# Mutating a minibinder against a CENP-V/GFA domain-containing protein

The target was a bacterial CENP-V/GFA domain-containing protein.

Target sequence: MLYKGSCHCGKVAFEVEGELEGVVRCNCSICARKGALLWAVPHDKLTLVAWGDDLGRYTFGETKIAHRFCRTCGIHPFAEDTSEGGERSAYININCVIGPDPSTLSIFEFDGRAV

Starting binder sequence: GKTVRLRYAPHLSPAELKRTAEEAAPELRRIRRAWEAGRLSVDQSADRLAEIARRLKGRDGHDKIAAFIARHGARGVEAVIKMLIVIIAIIINQ

All structures were modeled, and each verdict on binding is a prediction drawn from those models rather than a measurement.

1. The first mutation was I85S, in binder helix 4, where isoleucine rested against target A40. The variant was a poorer predicted binder than the starting design, which remained the parent. Serine only grazed target A40 and Y91, and the binder lost a backbone hydrogen bond to target L105 and a salt bridge to target E87. A small polar side chain probably left too much of this nonpolar patch uncovered.

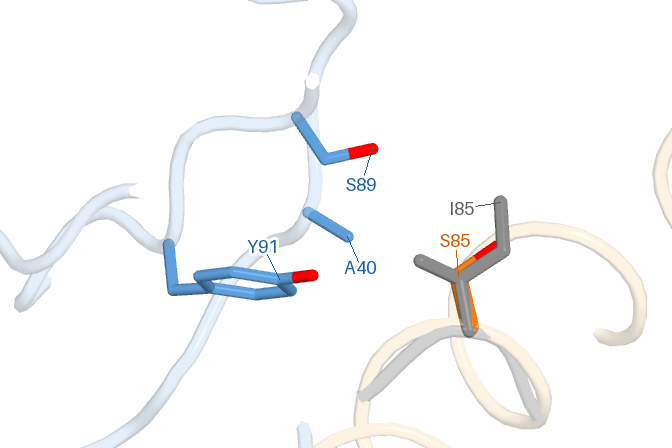
I85S beside target A40, S89 and Y91, with the old side chain gray, the new one orange and target residues blue. Only one of the repeated predictions is pictured each time, with dashes for its possible hydrogen bonds; the text goes by what most predictions agree on, which may be fewer bonds.

2. R5K+L6I changed binder strand 1, where R5 formed a salt bridge with target E109 and L6 made backbone hydrogen bonds to target E109 and D111. Predicted binding was essentially unchanged, and the parent was kept. Lysine touched E109 without the salt bridge, while isoleucine retained the backbone bond to E109 alone. Preserving positive charge at one position and hydrophobicity at the other may have been sufficient.

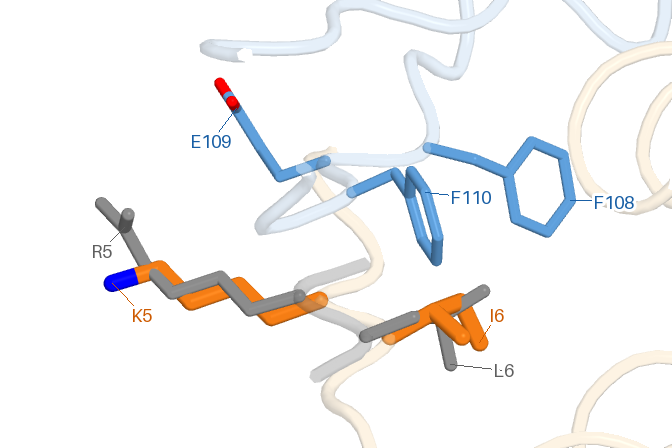
R5K+L6I with target F108, E109 and F110.

3. In R29H+A79L, one mutation replaced a helix 1 arginine paired with target E87, and the other a helix 4 alanine lying against target E21. This gave a far poorer predicted binder, and both were dropped. Histidine touched E87 but formed no salt bridge. Leucine reached target F108 as well as E21, while binder M83 lost contact with target G22. Lost charge or crowding beneath helix 4 could have been responsible, but the step did not separate them.

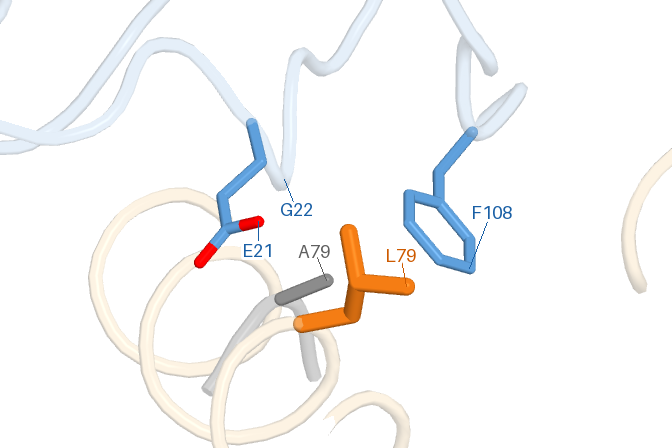
A79L with target E21, G22 and F108.

4. L6Y+I85W placed aromatic rings at the strand residue bonded to target E109 and D111 and the helix residue covering target A40. The parent stayed, as the variant was a poorer predicted binder. Tryptophan spread across target A40, V41, P42 and S89, hydrogen bonding to the last. Tyrosine met target F108, but the backbone bonds at position 6 disappeared. The added surface may not have made up for disturbed strand pairing, although neither mutation was tested alone.

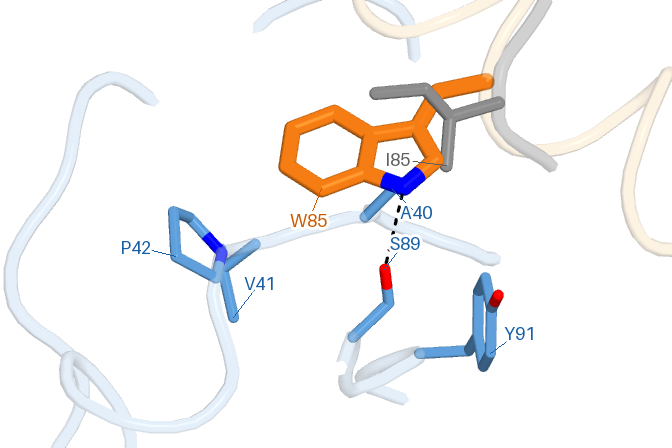
I85W with target A40, V41, P42, S89 and Y91.

5. L17I moved the branch point of a helix 1 side chain that touched target V115. The result was neither a better nor a poorer predicted binder and was not retained. Isoleucine also touched V115, suggesting that this contact at the target's C terminus accepted either hydrophobic shape.

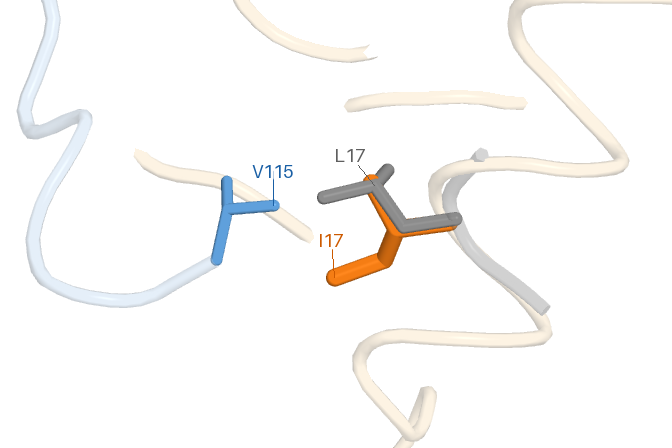
L17I with target V115.

6. Next came V4Y+L17V. Binder V4, in strand 1, lay against target F108 and made backbone bonds to target I107 and E109, while binder L17 met target V115. The variant was a comparable predicted binder, so the parent stood. Tyrosine preserved the strand contacts and added target S106, whereas the shorter valine at position 17 had no stable partner. A gain may have offset a loss, or both changes may have mattered little.

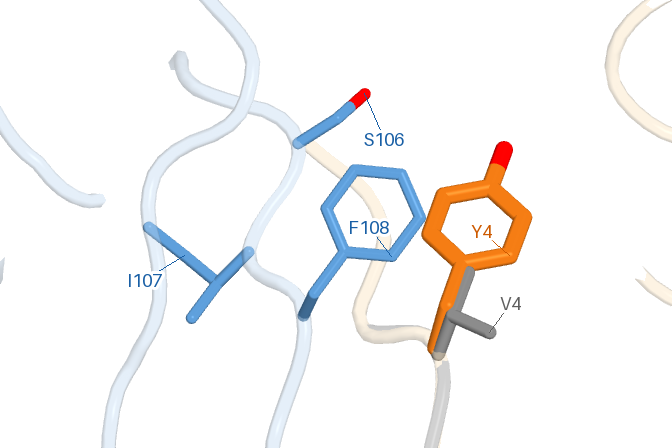
V4Y with target S106, I107 and F108.

7. Y8P+A79V altered a binder loop tyrosine that lay across target F110, D111, G112, A114 and V115, together with the alanine facing target E21. A poorer predicted binder resulted, and the pair was set aside. Proline kept all those loop contacts except G112, and valine added target F108. Farther along helix 4, binder N93 lost its hydrogen bond to the backbone of target K64. As in step 3, extra bulk at position 79 might have shifted the helix, though this pair alone could not show it.

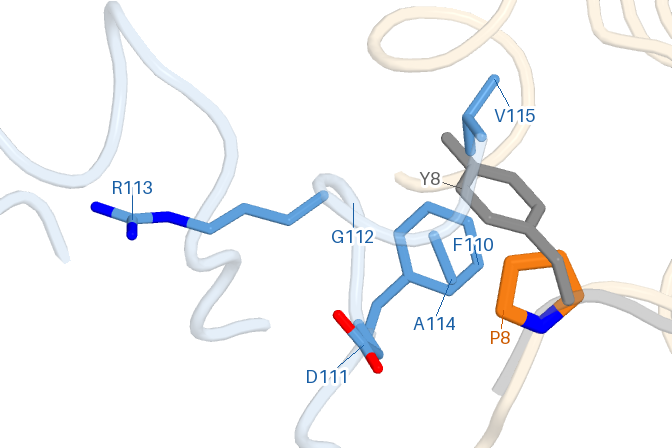
Y8P with the target segment from F110 to V115.

8. Both mutations in V86F+N93H fell in helix 4. Binder V86 sat among target V24, L38 and A40, and binder N93 touched target T63 and I65 while bonding to the backbone of target K64. The variant was a much poorer predicted binder and was discarded. Phenylalanine exchanged A40 for target C26 and Y91, and binder I87 and I90 lost target V24 and C26, respectively. Histidine stayed against the target loop without the hydrogen bond. An overfilled hydrophobic site and the missing bond were both plausible causes.

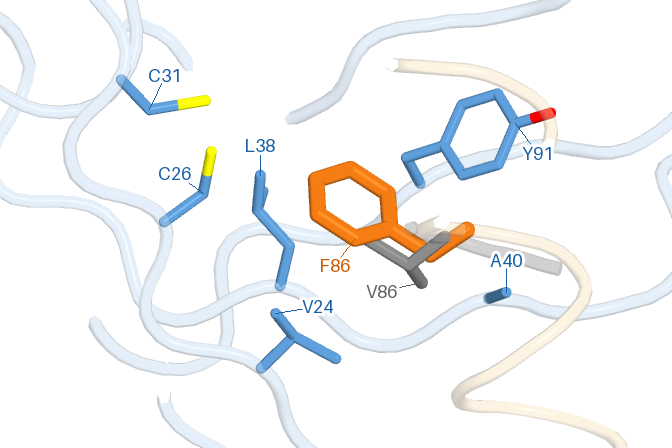
V86F with target V24, C26, C31, L38, A40 and Y91.

9. K82R replaced a helix 4 lysine that formed a salt bridge with target E21 and a hydrogen bond to the backbone of target E19. Predicted binding held level, and the parent was unchanged. Arginine gave up both partners and bonded to the backbone of target A40, while binder E78 no longer lay near the like charge of E21. The new bond and reduced repulsion may have balanced the losses.

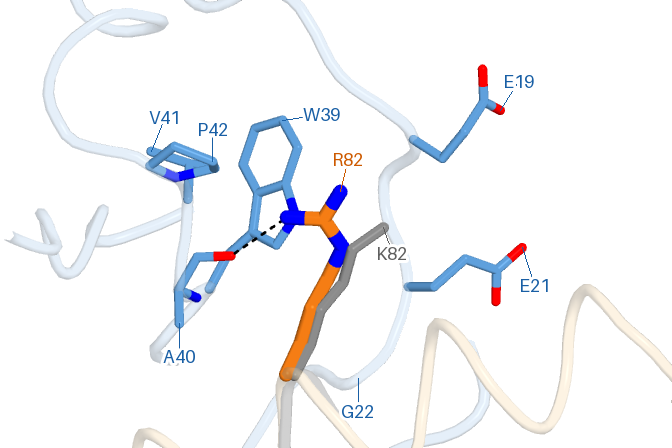
K82R with nearby target residues, including E19, E21 and A40.

10. Y8P was then made alone, again replacing the loop tyrosine that covered the target's C-terminal segment. It was a better predicted binder and became the parent. Proline had a smaller footprint, on target D111 and A114. Elsewhere, binder K18 gained a salt bridge to target E62 and binder V86 reached target Y91, although some other helix 4 contacts were lost. Proline restricts the backbone and may have set the loop in a favorable shape. The contrast with step 7 pointed to A79V as the liability in that pair.

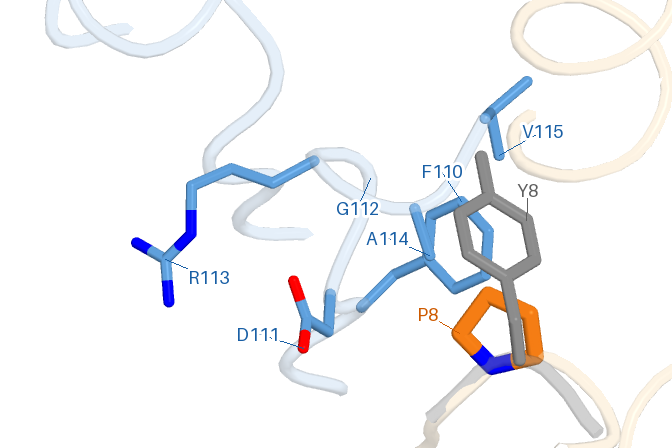
Y8P with target F110, D111, G112, R113, A114 and V115.

11. On the new parent, R75E reversed the charge of a helix 4 residue that only brushed target E21 in that model. The variant was an equivalent predicted binder and was not carried forward. Glutamate likewise made little contact with E21, probably too little for its charge to matter.

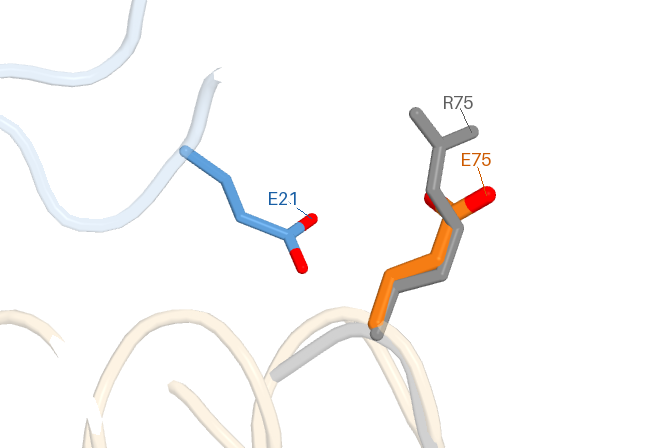
R75E with target E21.

12. V86T introduced a hydroxyl where the binder's valine touched target V24, L38, A40 and Y91. There was no appreciable change in predicted binding, and valine was kept. Threonine held all these contacts except A40. Its close resemblance to valine in size and branching suggested that shape mattered more here than strict hydrophobicity.

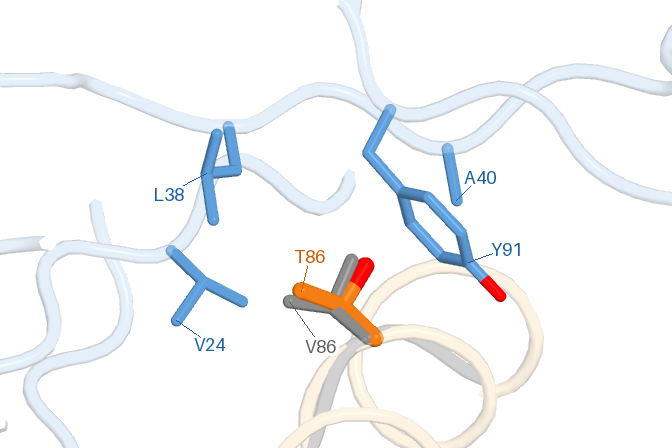
V86T with target V24, L38, A40 and Y91.

13. R5L removed the charge from the strand 1 arginine paired with target E109. This made a poorer predicted binder, so arginine stayed. Leucine still touched E109 but could not form a salt bridge, and the bridge from binder K18 to target E62 also vanished. Because lysine had been tolerated without a bridge in step 2, a positive charge near E109 seemed more important than that specific pairing.

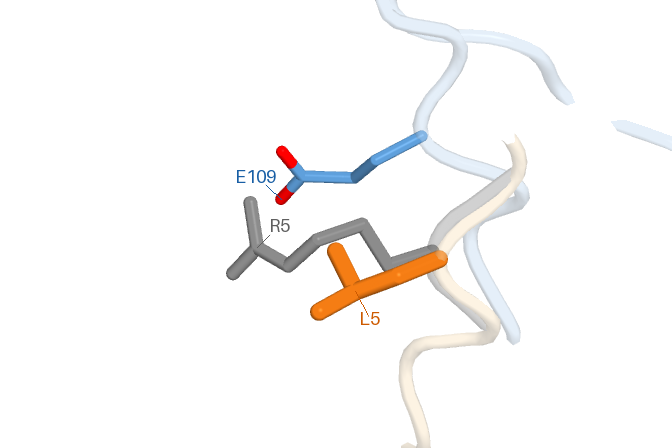
R5L with target E109.

14. I90Y enlarged a residue near the end of helix 4 that rested on target C26. As a predicted binder the variant roughly matched the parent, which was retained. Tyrosine reached target C31, L38, I65, H67 and Y91 instead, but binder R29 lost its salt bridge to target E87 and binder Q94 left target V115. The site evidently had room for a ring, though the losses elsewhere may have canceled any benefit.

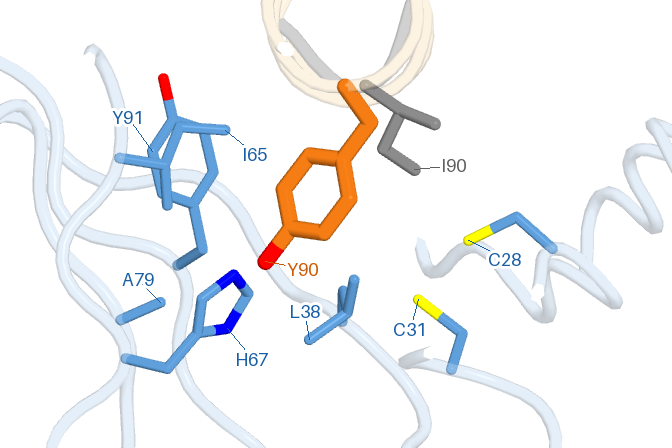
I90Y with nearby target residues, including C31, L38, I65, H67 and Y91.

15. R5K+A89S revisited the arginine paired with target E109 and changed a helix 4 alanine lying against target Y91. Predicted binding was about the same, and neither mutation was adopted. Lysine scarcely reached E109, while serine maintained the contact with Y91. This was consistent with a preference for positive charge at position 5 and tolerance of a small polar group at position 89.

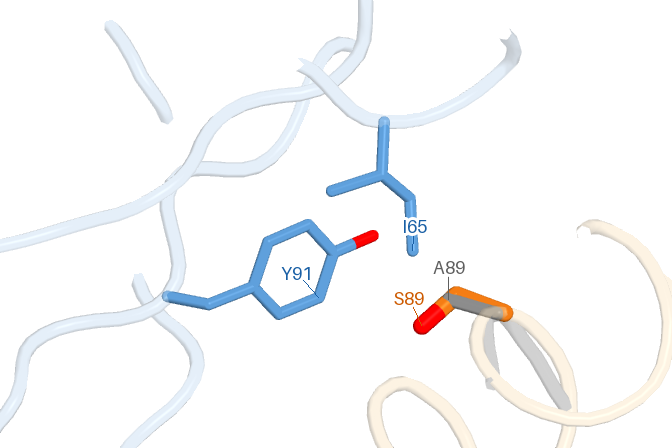
A89S with target I65 and Y91.

16. K2E+I92Q changed both ends of the binder. K2, in strand 1, made backbone bonds to target L105 and I107, and I92, in helix 4, only skimmed target E62 and K64. The variant was a better predicted binder, and both mutations were kept. Glutamate retained only the bond to I107, and glutamine remained in marginal contact with E62 and K64. These contacts did not explain the gain, and neither mutation could be credited separately.

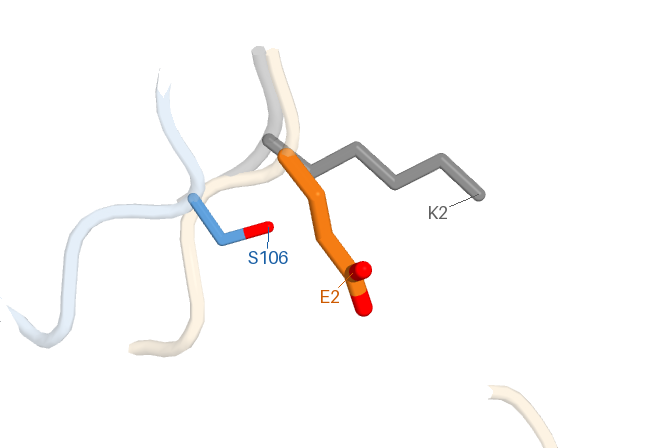
K2E with target S106.

The best design overall carried K2E+Y8P+I92Q. It was a far better predicted binder than the starting design, and its interface was modeled with confidence.

Final binder sequence: GETVRLRPAPHLSPAELKRTAEEAAPELRRIRRAWEAGRLSVDQSADRLAEIARRLKGRDGHDKIAAFIARHGARGVEAVIKMLIVIIAIIQNQ

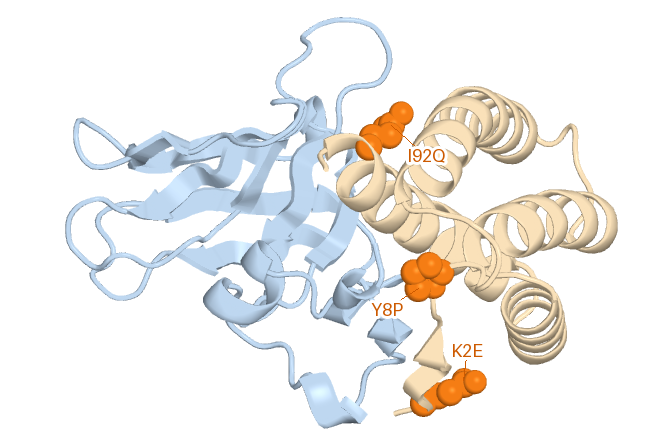
The final complex, with the target pale blue, the binder pale orange and the side chains changed by K2E+Y8P+I92Q as orange spheres.

For this target, the predictions favored a binder that combined a paired strand with a closely fitted hydrophobic helix. Binder positions 2, 4 and 6 supplied backbone hydrogen bonds to target I107, E109 and D111. Position 5 did best with a positive side chain near target E109, and proline was preferred to tyrosine in the following loop at position 8.

In helix 4, binder M83, I85, V86, I87, I90 and I91 covered a largely nonpolar surface that included target V24, C26, L38, A40, F108 and F110. The models favored alanine at position 79, isoleucine over serine at 85 and a valine-sized residue at 86. Around this core, binder N93 hydrogen bonded to a target loop backbone, and basic binder residues met target E21, E62 and E87.

The predictions argued against a small polar residue at 85, leucine in place of the charge at 5 and extra bulk at 79. Large aromatics at 6, 85 and 86 and histidines at 29 and 93 were also suspect, although they were tried only in pairs. Larger side chains often touched more of the target, but that alone did not make a better predicted binder.